Designing an antibody Fv against a MoaD/ThiS family protein

How can an antibody cover exposed methionines, leucines and prolines while also satisfying the polar side chains and backbone groups among them? That is the problem posed by this site on a MoaD/ThiS family protein from Candidatus Bathyarchaeota archaeon.

Target sequence: MENLKVTVRFYASLRERLGVKKVNLQLEEGSSFTSAMEKLAETLGNKADAIFDKLKIKDSVMVSVNNNLVKPSDLTELKLKDGDVIDIMPLPSGG

Starting antibody: VH: QVQLVQSGAEVKKPGASVKVSCKAFGYTSTDVFIHWVRQAPGQGLEWVGWIVMNANFINYAQKFQGRVTMTRDTSISTAYMELSRLRSDDTAVYYCARELNDLPGLDIWGQGTMVTVSS VL: DIQMTQSPSSVSASVGDRVTIACRASESVGIALNWYQQRPGKAPQLLIYAASSLHSGVPSRFSGSGSGTDFTLTINSLQPEDFATYYCQQLKGYNVTFGGGTKLEIK

Predicted structure:
């Protein structure tokens, strides 16, 4: 049962590369951040490589969940709640 | 002309808080970092943190975690840095500086705000 | 955090000299290394970004080199207006660290 609604918002050059400002995801209750990113990659299709490398978020982007910066090492254990907002932006140094 | 203009000098007692403003003029880029960097008298540069103006990204230096709050008001192109529980070694000039998302480096700096903490 | 060590801490030189300032990172920062000039009583100004790229309006007598952990700022044919303190700064990842600074004094 897909009961979680999560919004993913894109900034800077990602908007141009992806052609969208945001994506709304419908997820199963109890979904992890990793599950949400898999669904996002499916939604983005061949444009997913702007954010992902080998099914992982690139070190060249940064991620915030509900206004809290999340380092890549912390993402795999993060659980999502209904109404969560995920922000994605390129890291300026190209990381 | 692109510039950052900061609020005026502050004199504070230990235990107080200070909030410094940094207003941007002459550019319309929305995906910029505003860094805060301080310099105690006769000392080098010390990074305090950064905030992104039009996105929900904030990062603080570990030394200031728990005492610093960075905010922004995009309607007036202004970033703020608030430092609480001030002590004498917080006496410094506090600079804001811009980093463009697509060009590394702090390319525009404010004029600095002297914050003096004395008993 | 990545530690940045500058050397020397100060240097005296004459107009026309070639001056070299070193910066060392405690771990590799790739080319994510910037240089700033700070004249007395003024805010710092960006000189060089990405280790070797001159910022707009910076005279060609300034140059940067290096990658990884070892970086150099060079001023060819020192001018009177180059009296200032120079800072390196790493910008790898999320956090920022400055070097301790090098004060350049003109004889």
């Amino acid at each position: 049962m897909e009961n979680l609604k999560v919004t993913v918002r894109f900034y800077a050059s990602l908007r141009e590369r992806l052609g969208v400002k945001k994506v709304n995801l419908q997820l199963e209750e109890g979904s992890s951040f990793t599950s949400a990113m898999e669904k996002l990659a499916e939604t983005l299709g061949n444009k997913a490589d702007a954010i992902f490398d080998k099914l992982k978020i690139k070190d060249s982007v940064m991620v915030s969940v509900n206004n809290n910066l999340v380092k890549p090492s912390d993402l795999t254990e993060l659980k999502l709640k209904d109404g969560d907002v995920i922000d994605i932006m390129p890291l300026p140094s190209g990381g | 002309q692109v510039q950052l203009v900061q609020s005026g000098a502050e004199v504070k007692k230990p235990g107080a808080s200070v909030k410094v403003s940094c207003k941007a003029f002459g550019y319309t880029s929305t995906d910029v970092f505003i860094h805060w960097v301080r310099q105690a008298p006769g000392q080098g540069l010390e990074w305090v943190g950064w905030i992104v103006m039009n996105a929900n990204f904030i990062n603080y230096a570990q030394k200031f975690q728990g005492r610093v709050t960075m905010t922004r008001d995009t309607s007036i192109s202004t970033a703020y840095m608030e430092l609480s529980r001030l002590r004498s070694d917080d006496t410094a000039v506090y600079y804001c500086a811009r980093e463009l998302n697509d060009l590394p480096g702090l390319d525009i700096w404010g004029q600095g705000t002297m914050v003096t903490v004395s008993s | 955090d990545i530690q940045m060590t500058q050397s020397p801490s100060s240097v005296s030189a004459s107009v026309g000299d070639r001056v070299t300032i070193a910066c060392r990172a405690s771990e590799s920062v790739g080319i994510a290394l910037n240089w700033y000039q700070q004249r007395p009583g003024k805010a710092p100004q960006l000189l060089i970004y990405a280790a070797s790229s001159l910022h707009s309006g910076v005279p060609s007598r300034f140059s940067g080199s290096g990658s990884g952990t070892d970086f150099t700022l060079t001023i060819n044919s020192l001018q009177p207006e180059d009296f200032a303190t120079y800072y390196c700064q790493q910008l790898k990842g999320y956090n920022v660290t400055f070097g301790g600074g090098t004060k350049l004094e003109i004889k």

Every structure and every effect on binding described here is computed, not measured. Numbering runs sequentially along each chain, without an antibody scheme. Antibody residues are marked heavy or light, and all others belong to the target. Each mutant is built on the running best, initially the starting antibody.

1. Heavy D31, in CDR-H1, touches target A12 and hydrogen-bonds to its backbone. With heavy D31→S, would the predicted hold be firmer? Result: No, far weaker. No reliable binding pose emerges. Serine probably lacks the reach and negative charge that suit a position near target R15.

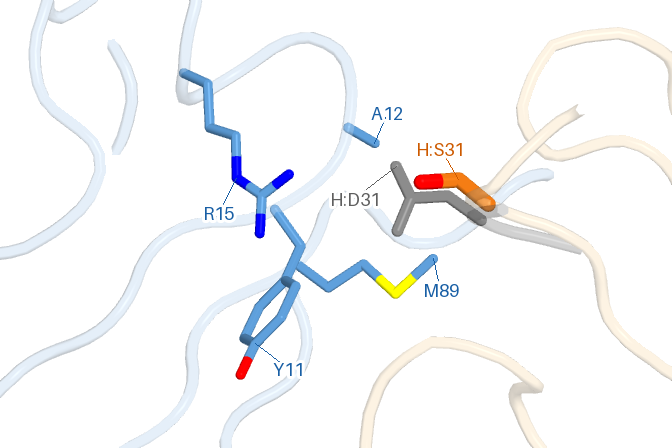
Heavy D31→S laid onto the earlier pose near target A12 and R15, with the old side chain gray, the new one orange and target residues blue. Dashes in these pictures mark polar contacts in a single prediction; some don't hold up in repeat predictions, and the text doesn't count them.

2. Heavy F57, in CDR-H2, lies across target M62, V63, S64, L69, D87, I88 and M89. Is heavy F57→I positive, negative or null for predicted affinity? Result: Strongly negative. The complex cannot be modelled with confidence. Isoleucine remains hydrophobic, but branching close to the backbone may fit these strands poorly.

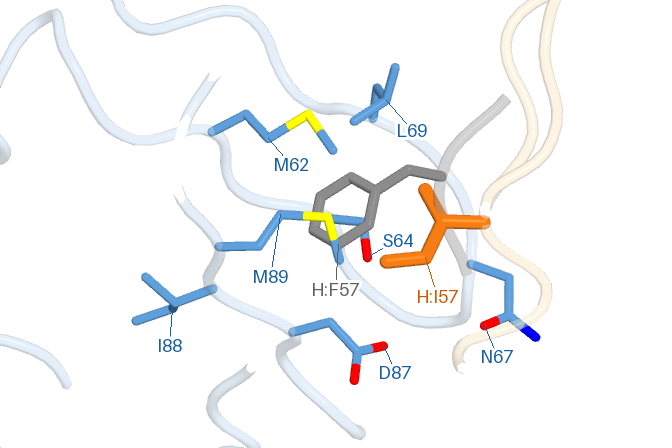
Heavy F57→I with target M62, S64, D87 and M89.

3. Heavy F57 covers the strands, while heavy E99, in CDR-H3, touches target P92. Is the heavy F57→H/E99→T mutant expected to hold on as well as before? Result: No, less well. Histidine hydrogen-bonds to S64 and touches D87 and M89, and threonine still meets P92. Reduced hydrophobic coverage and the loss of both heavy N56 hydrogen bonds may outweigh new bonds elsewhere, though neither replacement is tested alone.

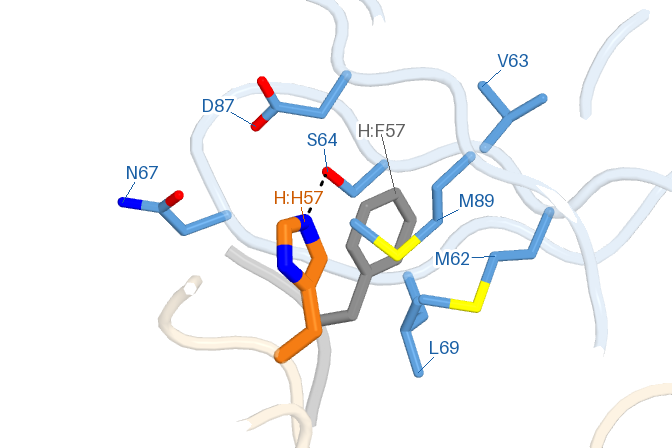
Heavy F57→H with target S64, N67, D87 and M89.

4. Assume heavy F57→Y adds a hydroxyl to the ring lying against target M62 and M89. Is binding predicted to drop? Result: Yes, sharply. The antibody finds no convincing placement. The longer, polar tip may be hard to accommodate against the strands.

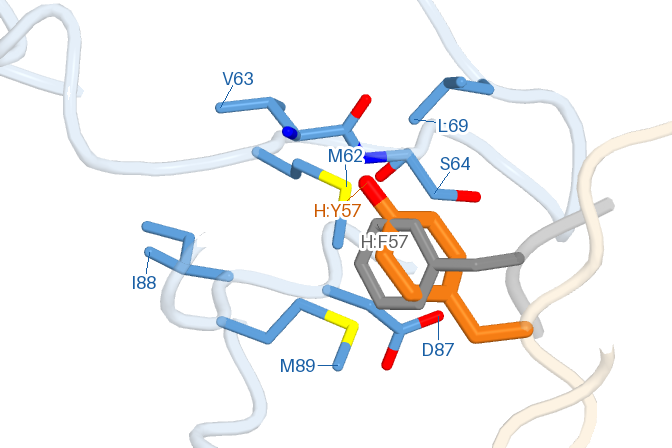
Heavy F57→Y with target M62, V63, I88 and M89.

5. Heavy D31 bonds to the backbone of target A12, and light G93, in CDR-L3, grazes target L91 and S93. Where does heavy D31→L/light G93→Y stand against the running best in predicted binding? Result: Far behind. There is no dependable pose. Losing the aspartate could be enough, judging by the serine mutant, so the tyrosine's effect is unknown.

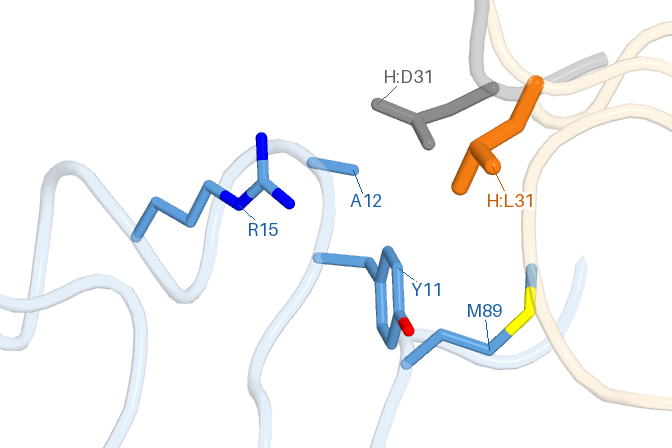
Heavy D31→L with target Y11, A12 and R15.

6. Heavy N56, in CDR-H2, hydrogen-bonds to target N67 and, through its own backbone, to S64. How does modelled binding shift, if at all, with heavy N56→D? Result: Steeply downward. The docking becomes uncertain. Since the shape hardly changes, the likely cause is a lost hydrogen-bond donor or a new negative charge near target D87.

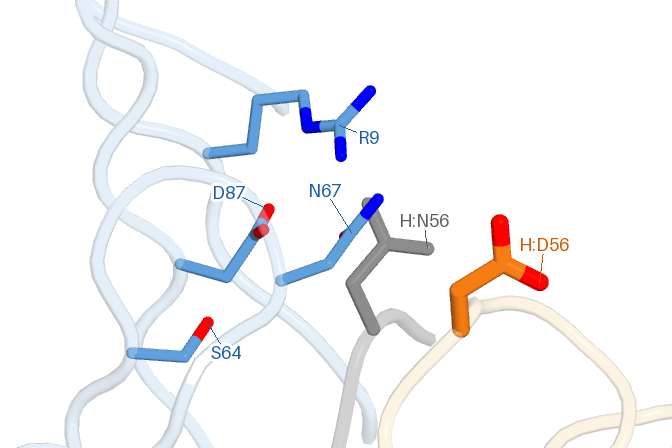
Heavy N56→D with target S64, N67 and D87.

7. Heavy F33, in CDR-H1, rests against target M62, M89 and P92. Would heavy F33→W give a firmer predicted grip? Result: No, a much weaker one. No trustworthy complex is obtained, perhaps because the double ring is too large for this hydrophobic spot.

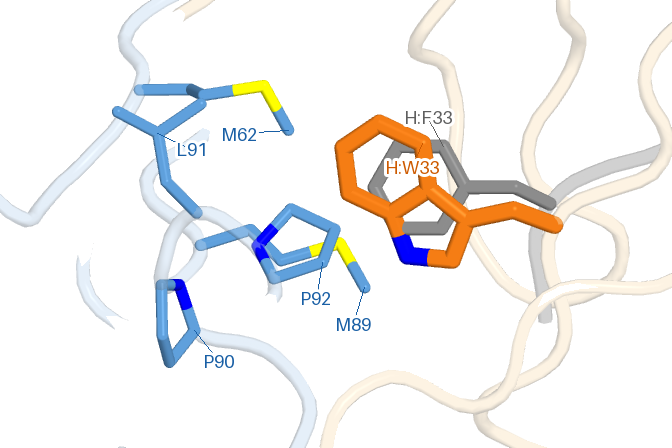
Heavy F33→W with target M62, M89 and P92.

8. Heavy E99 touches target P92 without a hydrogen bond. Does heavy E99→Q rate as positive, negative or null for computed affinity? Result: Positive, and this becomes the running best. Glutamine keeps the contact and bonds to the P92 backbone, probably because its amide can donate to a carbonyl, as charged glutamate cannot. Heavy W50 and light L91 also gain contact with P92, while heavy N101 loses its bond to P90.

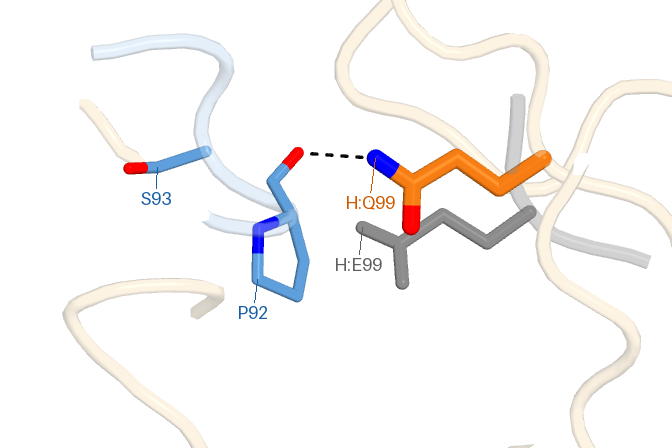
Heavy E99→Q with target P92 and S93.

9. Light G93 now only brushes target L91 and P92. Is the light G93→V mutant predicted to hold on as well as the running best? Result: No, less well. Valine settles against target L91, but heavy Q99 loses its bond to P92, and heavy D31 loses a salt bridge with R15. The added bulk may nudge the antibody off better contacts.

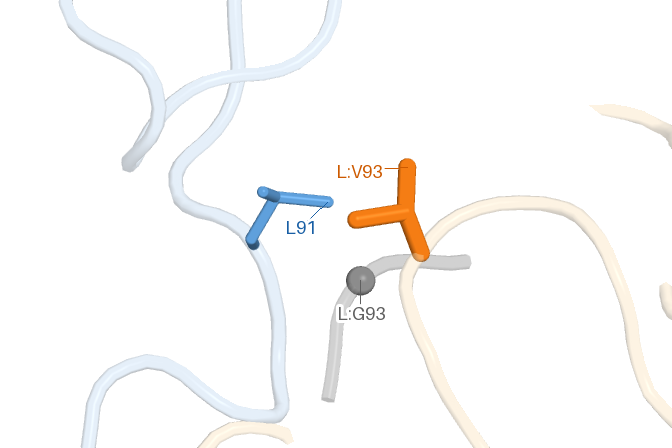
Light G93→V with target L91.

10. In CDR-H2, heavy W50 touches target M62 and P92, and heavy N59 touches L69. If heavy W50→M/N59→V is introduced, is binding predicted to fall? Result: Yes, a long way. The antibody shifts, putting methionine on M89 and valine on P92, and hydrogen bonds to A12, S64 and P92 disappear. One or both original residues probably help set its orientation.

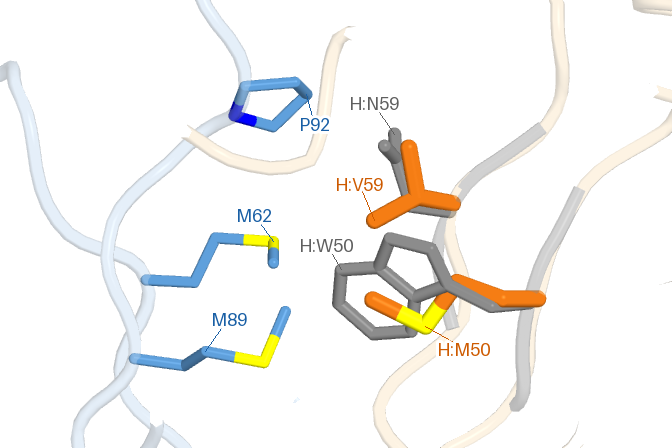
Heavy W50→M/N59→V with target M62, M89 and P92, the old binder laid onto the new pose.

11. Heavy W50→V alone shrinks the side chain spanning target M62 and P92. Where does its computed binding stand relative to the running best? Result: Far behind. Its position on the target is unresolved. Both mutants lacking this tryptophan fare badly, suggesting that its broad ring supports the interface.

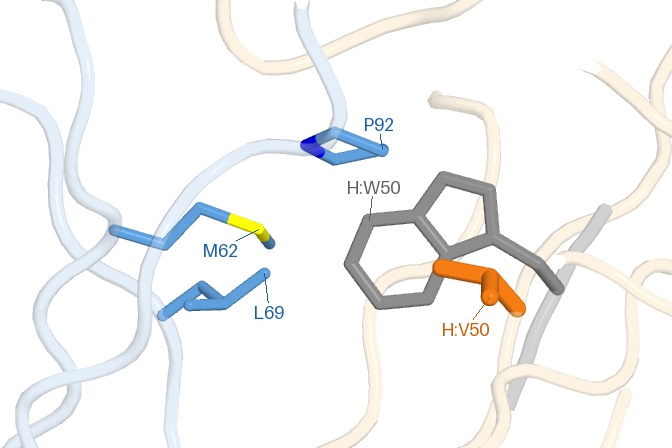
Heavy W50→V with target M62, L69 and P92.

12. Heavy F57 covers the strands around target M62 and M89, and heavy N101, in CDR-H3, touches A12 and P90. How does predicted binding move, if at all, with heavy F57→M/N101→Q? Result: Upward, and both replacements are carried forward. Methionine retains M62, S64, D87 and M89, while glutamine only skims the target. Heavy D102 gains hydrogen bonds to the side chain and backbone of S13, although bonds to A12 and S64 are lost. A flexible methionine may permit this resettling, but the credit cannot be divided.

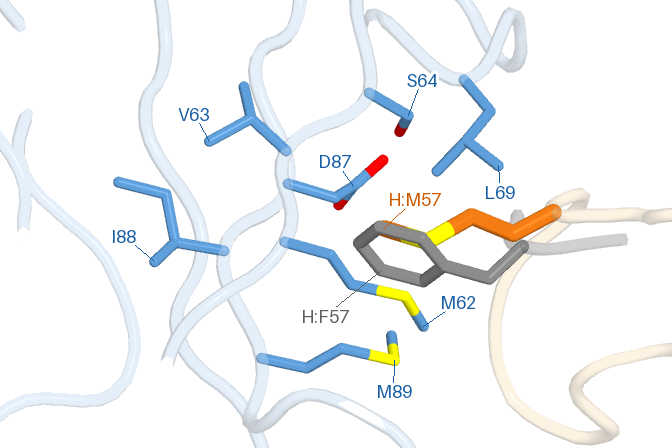
Heavy F57→M with target M62, S64, D87 and M89.

13. Heavy A55, in CDR-H2, leans on target Y11. With heavy A55→P, would the modelled antibody hold on more firmly? Result: No, about as firmly, so alanine stays. Proline reaches D87 and M89 as well as Y11, but heavy N54 loses contact with Y11 and heavy D31 with A12. The gains and losses may cancel.

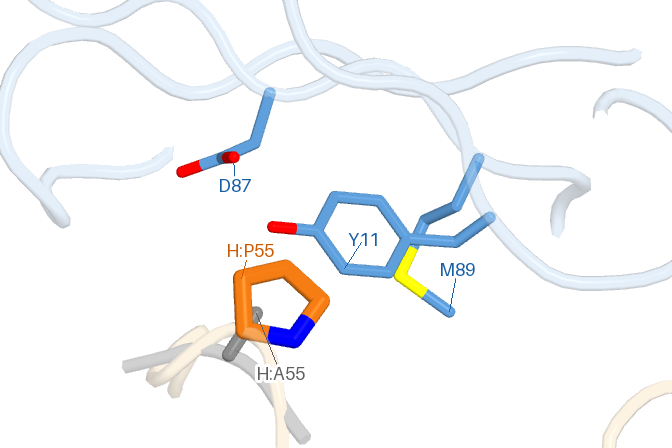
Heavy A55→P with target Y11, D87 and M89.

14. Heavy Q99 touches target P92 and bonds to its backbone. Is heavy Q99→Y positive, negative or null for expected affinity? Result: Strongly negative. Tyrosine still touches P92 but loses the bond. The heavy D31 salt bridge and the heavy D102 bond to the S13 backbone also go. The ring probably cannot place a donor where glutamine does.

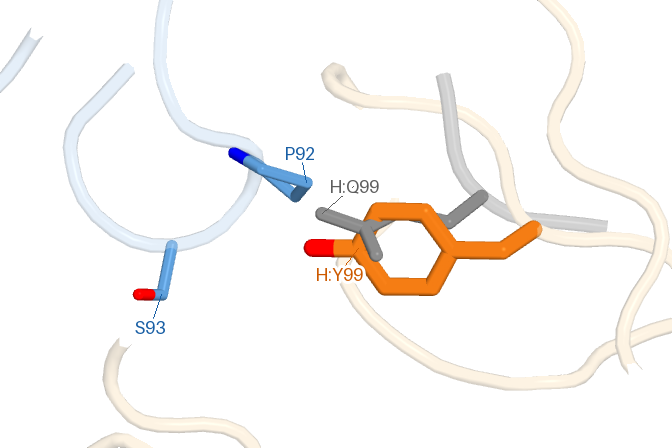
Heavy Q99→Y with target P92 and S93.

15. Heavy T30, in CDR-H1, makes no lasting contact with the target. Is the heavy T30→D mutant predicted to hold on as well as before? Result: Yes, about as well, and threonine is retained. Aspartate likewise finds no partner, which probably explains why the charge matters little.

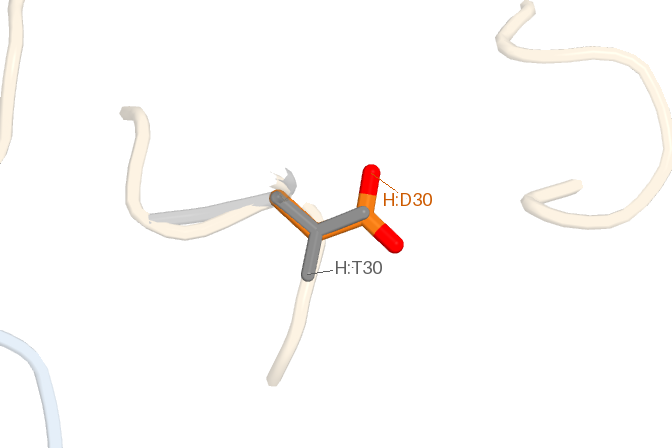
Heavy T30→D, with no target residue close enough to draw.

16. In CDR-L3, light L91 touches target P92, and light Y94 touches target M62, L69 and L91. Assuming light L91→V/Y94→W is introduced, is binding predicted to drop? Result: No, it is predicted to rise, making this the running best. Valine meets S93, as does heavy P104. Tryptophan keeps M62 and L69 and trades target L91 for V70 and K71. Its wider ring may cover this patch better, though either replacement could supply the gain.

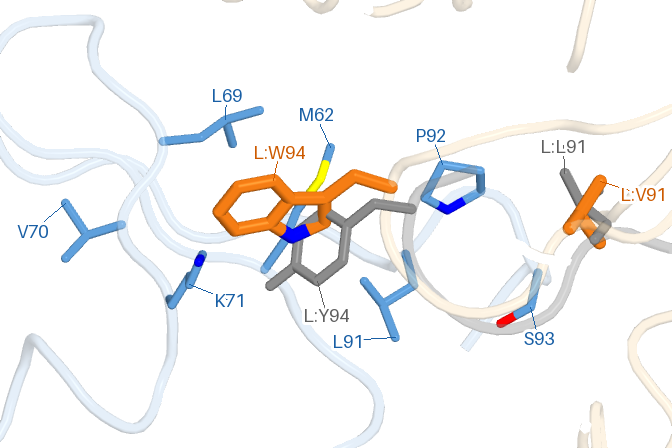
Light L91→V/Y94→W with target M62, L69, V70, K71 and S93.

17. Heavy N54, in CDR-H2, touches target Y11, and heavy D102, in CDR-H3, hydrogen-bonds to S13. Where does heavy N54→F/D102→M stand against the running best in modelled binding? Result: Far behind. No credible arrangement emerges. Methionine cannot reproduce the aspartate's bonds, a plausible cause, but the phenylalanine's bulk may also contribute.

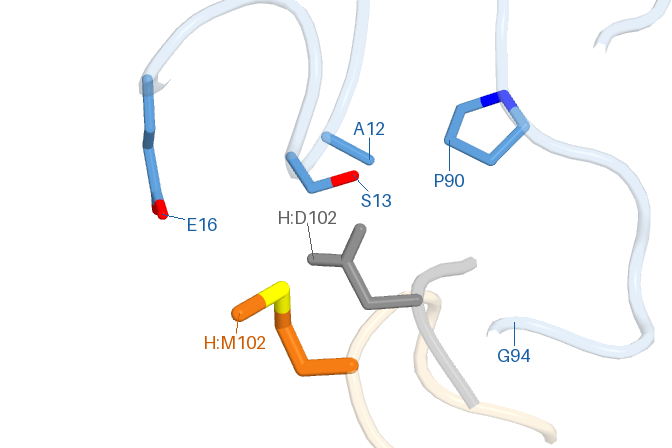
Heavy D102→M with target A12, S13 and E16.

The overall best is mutant 16, which carries heavy F57→M/E99→Q/N101→Q and light L91→V/Y94→W. It is predicted to bind far better than the starting antibody, with a confidently modelled interface.

Final antibody: VH: QVQLVQSGAEVKKPGASVKVSCKAFGYTSTDVFIHWVRQAPGQGLEWVGWIVMNANMINYAQKFQGRVTMTRDTSISTAYMELSRLRSDDTAVYYCARQLQDLPGLDIWGQGTMVTVSS VL: DIQMTQSPSSVSASVGDRVTIACRASESVGIALNWYQQRPGKAPQLLIYAASSLHSGVPSRFSGSGSGTDFTLTINSLQPEDFATYYCQQVKGWNVTFGGGTKLEIK

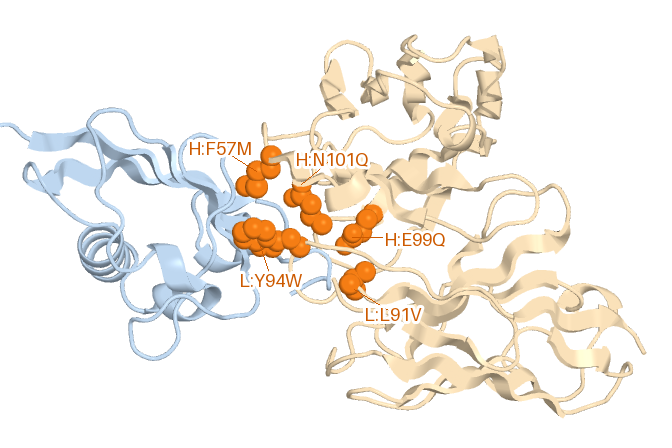
The whole final complex, with the target pale blue, the antibody pale orange and side chains that differ from the start as orange spheres.

What does this target want from a binder? The predictions favor a closely fitted hydrophobic center, with heavy F33 and heavy W50 together covering target M62, L69, M89 and P92. Beside them they favor flexible heavy M57 on the strands, broad light W94 reaching V70 and K71, and compact light V91 at S93, although each arrives as part of a pair.

Around that center, the predictions favor matched polar groups: an amide at heavy 99 for the P92 backbone, a neutral amide at heavy 56 beside N67, and aspartates at heavy 31 for R15 and probably at heavy 102 for S13. They disfavor enlarging heavy F33, shrinking heavy W50, adding bulk at light G93, and placing isoleucine or tyrosine at heavy 57, an acid at heavy 56 or tyrosine at heavy 99. Extra local contact appears to help little when it costs established interactions elsewhere.